# Mutating a minibinder against a STAS domain-containing protein

The target was a STAS domain-containing protein from Streptomycetaceae.

Target sequence: MNTTEPLTITVQHSAPGRVVLTLSGPCDFETVDDLRRAADGALARVPAPQCLTLDFTAVDACDSSGLSAMIWIKRCTDTDGVQLHLVGLNQHQRQVMVITGLDGYLADALTGPCQDHGEETAAATAT

Starting binder sequence: SRRRRRRFRAMMISLKELQKLLERLAERAKKLKEEAEKEDDEDKEEIEKYIKLMEELYALVQAEYEELKKFLQ

Predicted starting complex, target first:
Amino acid sequence: MNTTEPLTITVQHSAPGRVVLTLSGPCDFETVDDLRRAADGALARVPAPQCLTLDFTAVDACDSSGLSAMIWIKRCTDTDGVQLHLVGLNQHQRQVMVITGLDGYLADALTGPCQDHGEETAAATAT
Amino acid sequence: SRRRRRRFRAMMISLKELQKLLERLAERAKKLKEEAEKEDDEDKEEIEKYIKLMEELYALVQAEYEELKKFLQ
């Protein structure tokens, strides 16, 4: 009866150097490519953001594909020197993070704040 | 160049972190399988859902690891 809902991704530039991807819907094998593309797009900005936030508040389902996408995005942000934050995870999703050990792998993204101000961001990308 | 070397180093660190993650996933999945053998039907079924999720995640991370390893060769 029910069909698979799409993943809706809203891009917000709430402050200089900070991009927020607000997610609504499922994060699974049918939708994770949309998430990867949105994150890749945010990181491709010139100048690159200092911080990329993924807001999972309106995400109900997140399977192994969704978790894999988080890992992929973490690698991309690390390679580019961009801070990653994951916010809005529900209790079940947080439990899955602990069981899998992703709470360690993604520790900085789950607990650390974005660096504020962003004074040196543009200079860091030029050379 | 210095920038290219920094990106390469970051990707090498990522490769090592993925390897460690794969090792932890395998170890945790093994422990969950052992725990499932000791539980009743309801608790066993819940643990088996996590085992399946971890096995699927392992396969996806392994594919990512192999792709990154090949790229860096």

All structures and binding outcomes described here were computed predictions rather than measurements.

## 1. L68T

With L68T, the target was predicted to be held about equally tightly. Leucine on the binder's second helix had rested against target R75, and threonine kept that contact while adding a hydrogen bond. The new bond brought no evident advantage, and the starting sequence remained the working design.

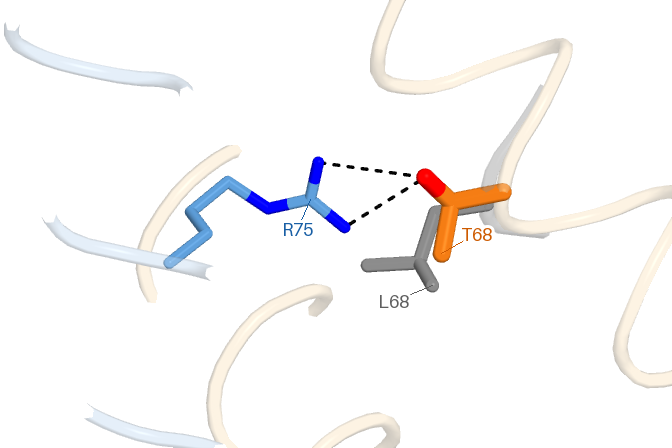
L68T beside target R75, with the old side chain gray, the new one orange and target residues blue. Each close-up shows one of several predicted models, with close polar atoms joined by dashes; the discussion ignores those that don't recur across predictions.

## 2. M11N+R28Y

Predicted affinity for M11N+R28Y was essentially unaltered, and neither first-helix mutation was kept. Asparagine replaced methionine's packing against target T79 with a hydrogen bond. Tyrosine gave up arginine's hydrogen bonds to the backbone of target V98 and I99, and lay against T100 and G101. Either both positions were tolerant or their effects cancelled.

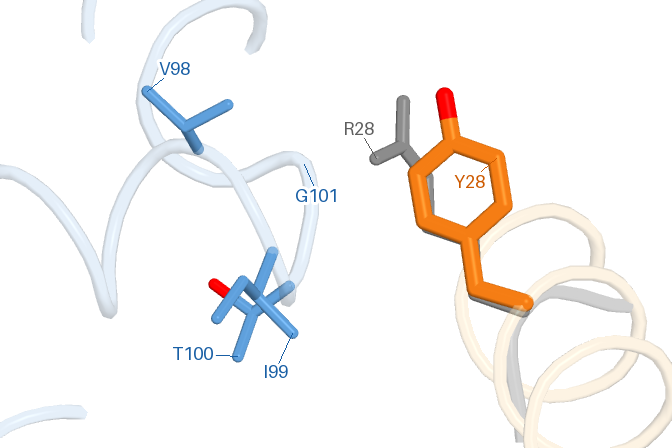
R28Y with target V98, I99, T100 and G101.

## 3. L25H+E56H

The binder bearing L25H+E56H underperformed the working design in the prediction. On the first helix, H25 kept leucine's contact with target T100 and added a hydrogen bond to its backbone. On the second, H56 touched target S64 but lost glutamate's hydrogen bond to it. Either mutation could have caused the decline.

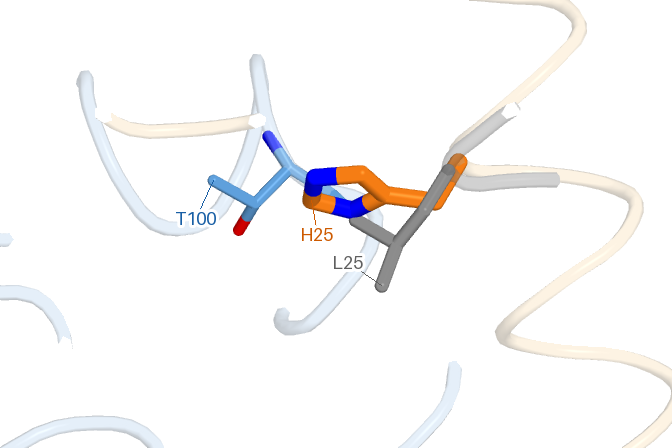
L25H beside target T100.

## 4. L68I

Had L68I been adopted, a weaker hold on the target would have been expected. Isoleucine scarcely reached target R75, leucine's packing partner. The binder shifted, and its R7 lost a salt bridge to target D80. Isoleucine branches close to the backbone, but so does the tolerated threonine, whose hydrogen bond may have compensated for its shape.

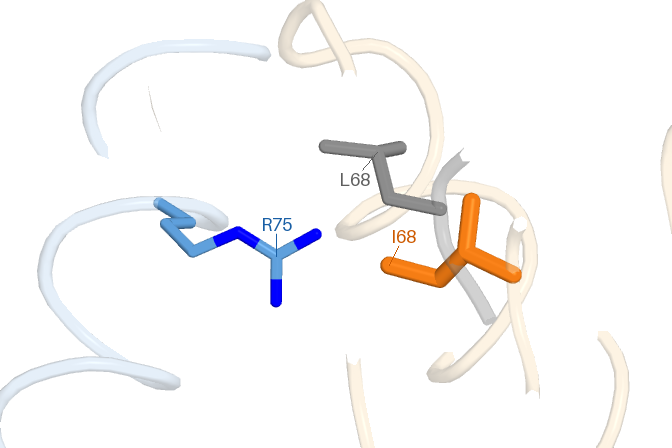
L68I beside target R75.

## 5. L57I

Predicted affinity for L57I was severely compromised. From the second helix, leucine had reached target L67, S68 and T100, whereas isoleucine met S64 and L67. Binder L25 also lost touch with target T100. Since leucine and isoleucine are similarly hydrophobic, the likely problem was shape: leucine branches farther from the backbone, which apparently helped it span this site.

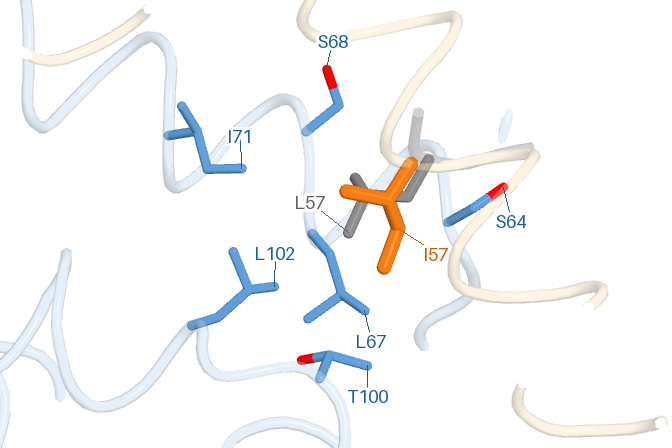
L57I with target S64, L67, S68, I71, T100 and L102.

## 6. R7K+L57V

The variant carrying R7K+L57V was predicted to fall far below the working design. On the first helix, arginine had touched target T79 and paired with D80, but the shorter lysine found no stable partner. Valine, like isoleucine before it, traded target S68 and T100 for S64. That resemblance suggested a cost at binder position 57, although the mutations were not separated.

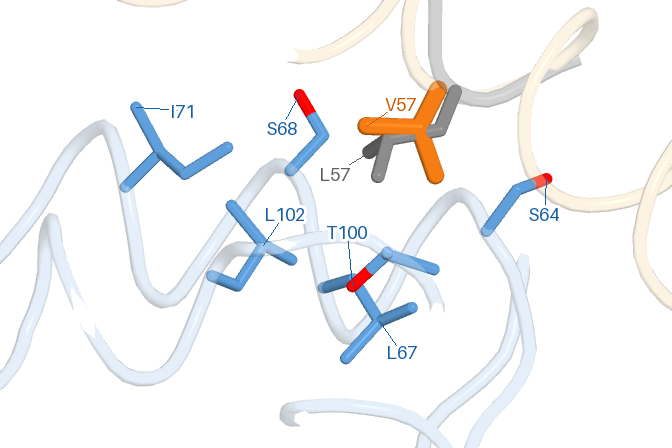
L57V with target S64, L67, S68, I71, T100 and L102.

## 7. E64F

With E64F, the modelled hold on the target was weaker. This second-helix glutamate had lain against target W72 and R75, forming a salt bridge with the arginine. Phenylalanine contacted target S68 and W72 but offered R75 no polar partner, a loss that aromatic packing apparently could not repay.

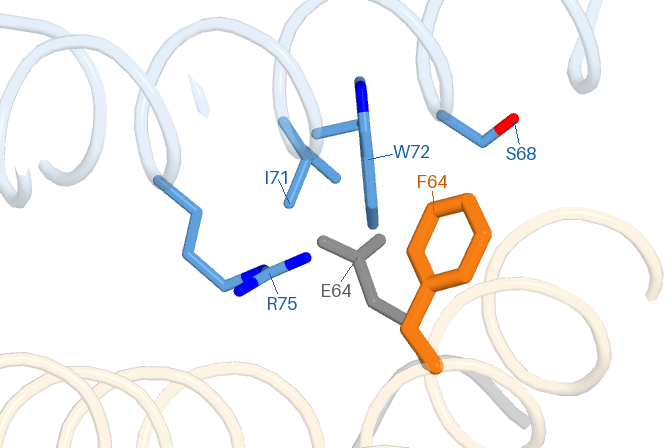
E64F with target S68, I71, W72 and R75.

## 8. S14T+E56R

Computed affinity for S14T+E56R was reduced. Threonine on the first helix touched target R75 just as serine had, while arginine only grazed target S64 and lost glutamate's hydrogen bond. Both replacements of binder E56 had thus removed that bond and accompanied a decline, but neither was tested alone.

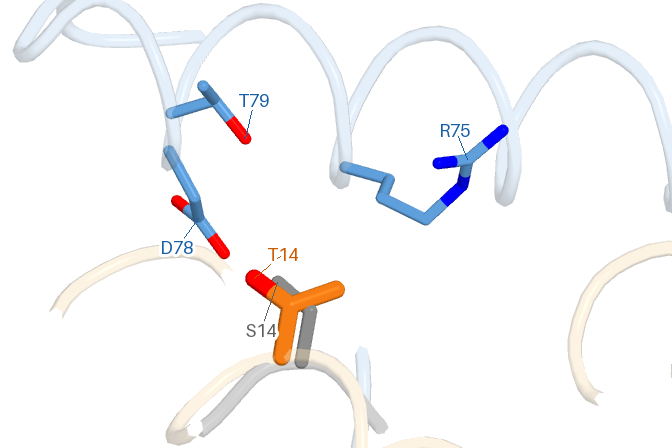
S14T with target R75, D78 and T79.

## 9. L21N

The binder bearing L21N fared far worse than the working design in the prediction. Leucine on the first helix had nestled against target I71, L102 and Y105, while asparagine retained only Y105. A small polar amide was probably a poor cover for this hydrophobic patch. Binder L25 and L57 also lost their contacts with target T100.

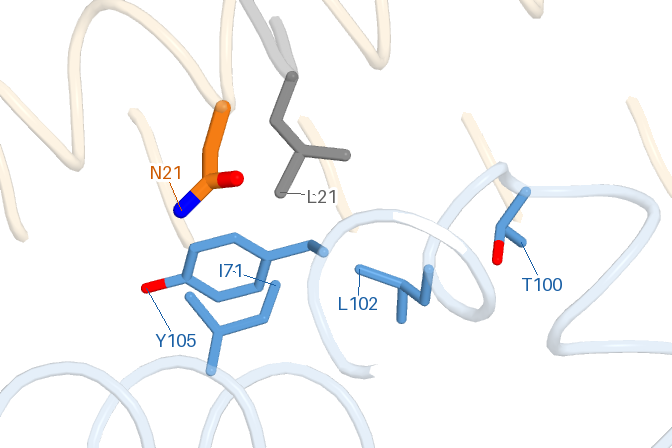
L21N with target I71, T100, L102 and Y105.

## 10. R28K+E64L

Under R28K+E64L, the target was predicted to be held far more weakly. No reliable binding arrangement emerged, so the new contacts could not be read. Leucine could not have reproduced glutamate's salt bridge to target R75, and lysine might have lost arginine's bonds to the target backbone, but the cause remained uncertain.

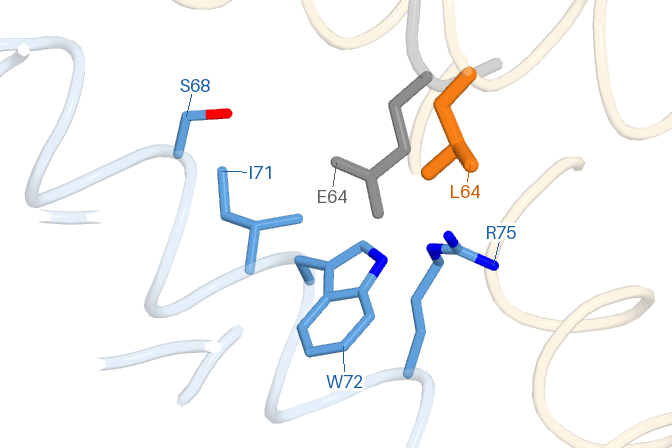
E64L with target S68, I71, W72 and R75, the variant laid onto the earlier design's pose.

## 11. L18Y

Predicted affinity for L18Y was compromised. Tyrosine on the first helix kept leucine's contact with target R75 and also reached I71. However, binder R7 lost its salt bridge to target D80, and binder E64 stopped packing against target R75 while gaining a salt bridge to target R36. The larger ring may have unsettled more than it added.

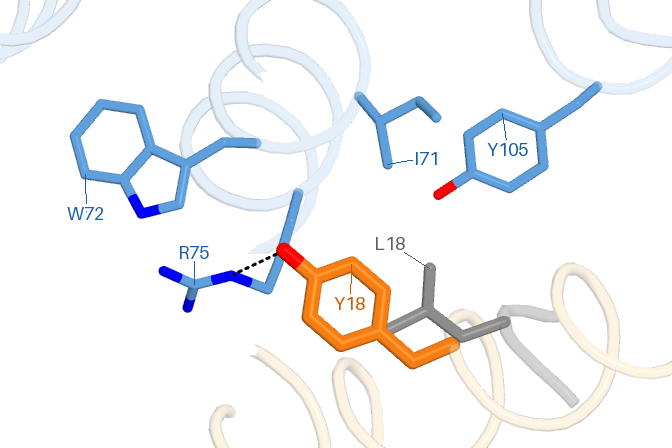
L18Y with target I71, W72, R75 and Y105.

## 12. L60I

The L60I variant was predicted to underperform the working design. Both side chains touched target S64 and S68 from the second helix, so the direct contacts did not explain the result. The cost may have been indirect, since binder L57 lost target T100 and binder E64 lost target W72.

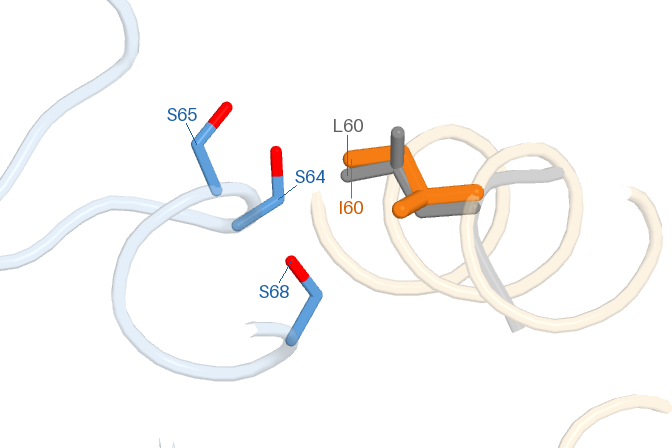
L60I with target S64, S65 and S68.

## 13. A10R

With A10R, the target was predicted to be held more tightly. Alanine on the first helix had hardly reached target D78 and T79. The longer arginine lay against T79 and hydrogen-bonded to its backbone, plausibly putting an underused position to work. Binder E64 also gained a hydrogen bond to target S68, although some contacts elsewhere lapsed. This variant became the working design.

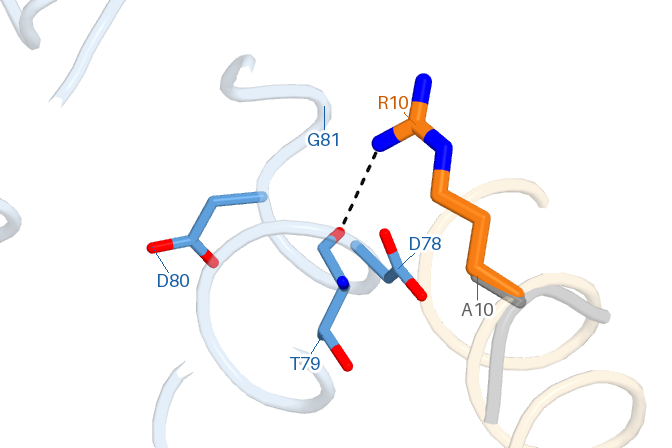
A10R with target D78, T79, D80 and G81.

## 14. R28K+E64Q

Predicted affinity for R28K+E64Q was improved, and both mutations joined A10R in the working design. Lysine stayed against target T100 and G101 but lacked arginine's backbone hydrogen bonds. Glutamine kept glutamate's contacts with target S68 and W72, added a bond to the S68 backbone, and replaced the R75 salt bridge with a hydrogen bond.

R28K had fared very badly alongside E64L, which suggested that hydrogen bonding at binder position 64 mattered even without a charge. That earlier variant also lacked A10R, however, so the comparison did not isolate glutamine.

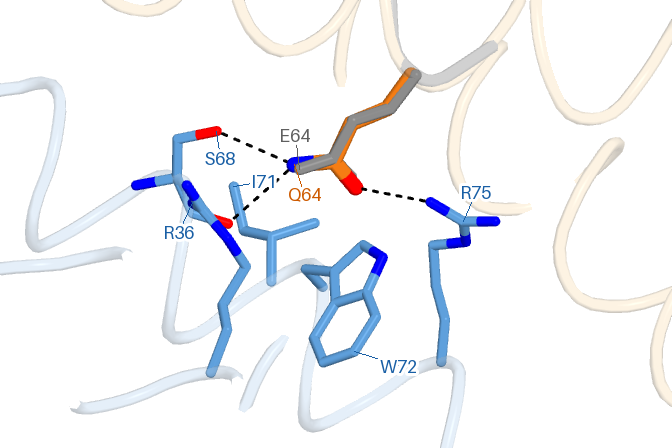
E64Q with target R36, S68, I71, W72 and R75.

## 15. E17F+L21K

The binder bearing E17F+L21K fell far short of the working design in the prediction. Phenylalanine on the first helix removed a negative charge near target D78 but made no lasting contact. Lysine left target I71, L102 and Y105 for G101, and the binder shifted. As with L21N, a polar group probably suited the hydrophobic patch poorly, though E17F may have contributed.

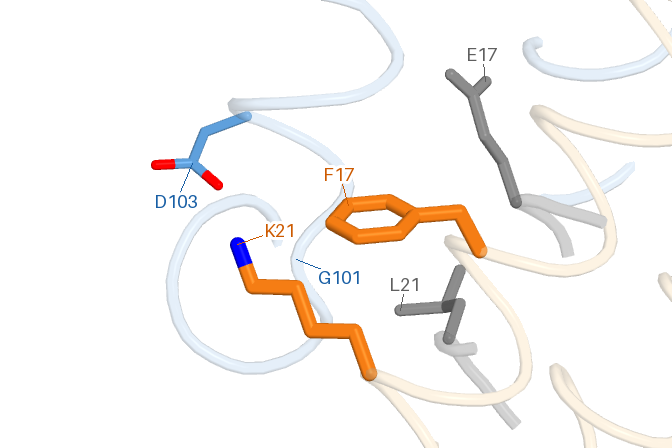
E17F+L21K with target G101 and D103, the old binder laid onto the new pose.

## 16. K28E

Had K28E been adopted, the expected hold on the target would have been much the same. Glutamate gave up lysine's contacts with target T100 and G101 and merely brushed I99, while binder R24 came against target G101. Tolerance of a charge reversal suggested that the lysine contributed little, but it stayed in the working design.

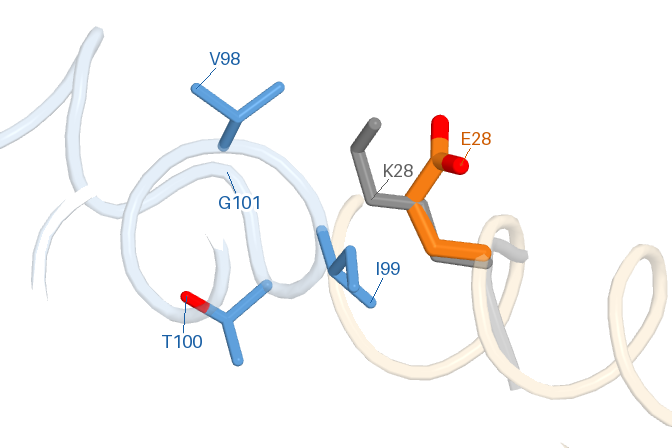
K28E with target V98, I99, T100 and G101.

## 17. L21I

Computed affinity for L21I was about unchanged, and leucine was retained. Isoleucine preserved the contacts with target I71, L102 and Y105 that asparagine and lysine had disrupted. This site appeared to need a hydrophobic side chain while being less particular about branching than binder position 57.

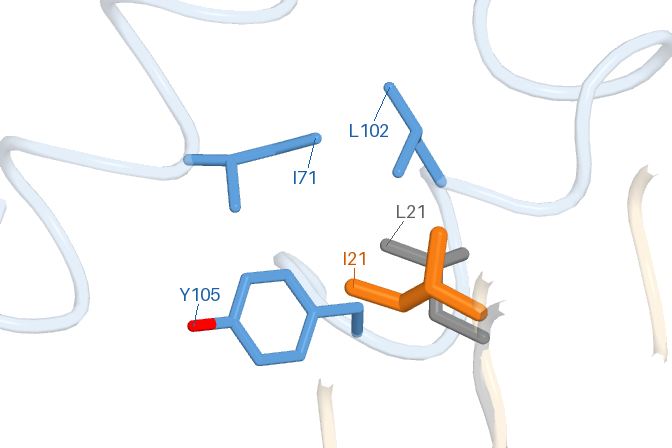
L21I with target I71, L102 and Y105.

## 18. R10D+Q64H

The variant carrying R10D+Q64H was predicted to trail the working design by a wide margin. Aspartate scarcely touched target T79 and lost arginine's bond to its backbone. Histidine kept glutamine's hydrogen bonds and added packing against target I71 and R75. The contacts therefore cast more suspicion on R10D, which also put a negative charge near target D78 and D80, but neither mutation was tested alone.

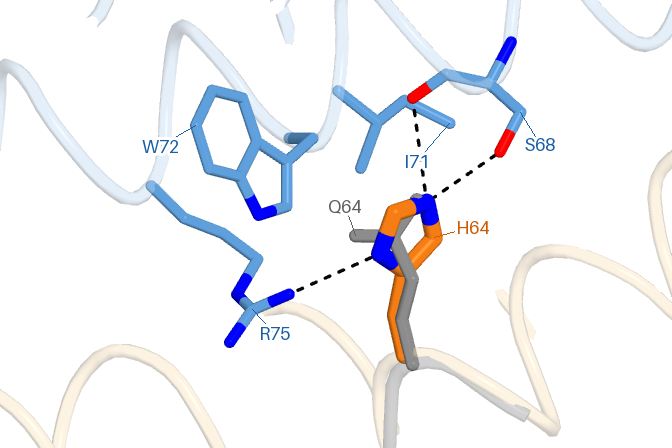
Q64H with target S68, I71, W72 and R75.

## 19. L25S

With L25S, the modelled hold on the target was much weaker. Serine still touched target T100 and added a backbone hydrogen bond, but the binder shifted, and its R10 and M11 no longer packed against target T79. Histidine had made the same kind of bond in another weaker variant, so leucine's hydrophobic bulk was probably more useful here.

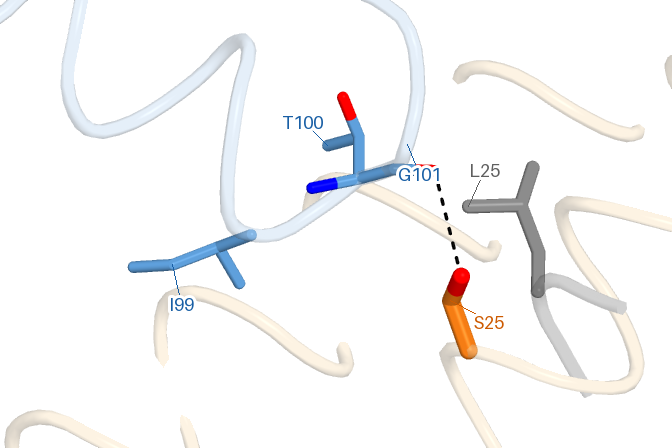
L25S with target I99, T100 and G101, the old binder laid onto the new pose.

## The final design and what the target favored

The best design in the predictions carried A10R+R28K+E64Q. It was expected to bind better than the starting sequence, and its interface was modelled with confidence.

Final binder sequence: SRRRRRRFRRMMISLKELQKLLERLAEKAKKLKEEAEKEDDEDKEEIEKYIKLMEELYALVQAQYEELKKFLQ

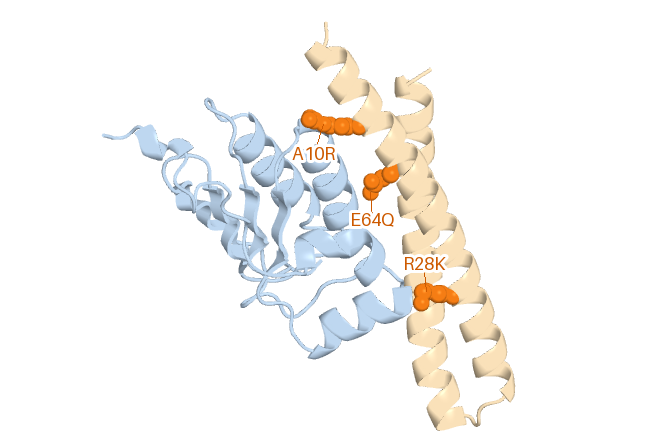
The final complex, with the target pale blue, the binder pale orange and side chains that differ from the start as orange spheres.

The predictions favored a hydrophobic centre on the binder: leucine or isoleucine at position 21 against target I71, L102 and Y105, and leucines at binder positions 25, 57 and 60 across target T100, L67, S68 and S64. Around it, they favored binder arginines at 7 and 10 beside target T79 and D80, and a hydrogen-bonding side chain such as glutamine at binder position 64, facing target S68 and R75. Keeping binder E56 opposite target S64 also looked useful, although support for binder R7, E56 and Q64 came from paired mutations. Binder position 28 appeared permissive.

On the binder, the predictions disfavored polar residues at 21 and 25, branching near the backbone at 57 and 60, tyrosine at 18, isoleucine at 68, nonpolar residues at 64 and probably an acid at 10. They rewarded new hydrogen bonds only in variants that left the hydrophobic centre intact.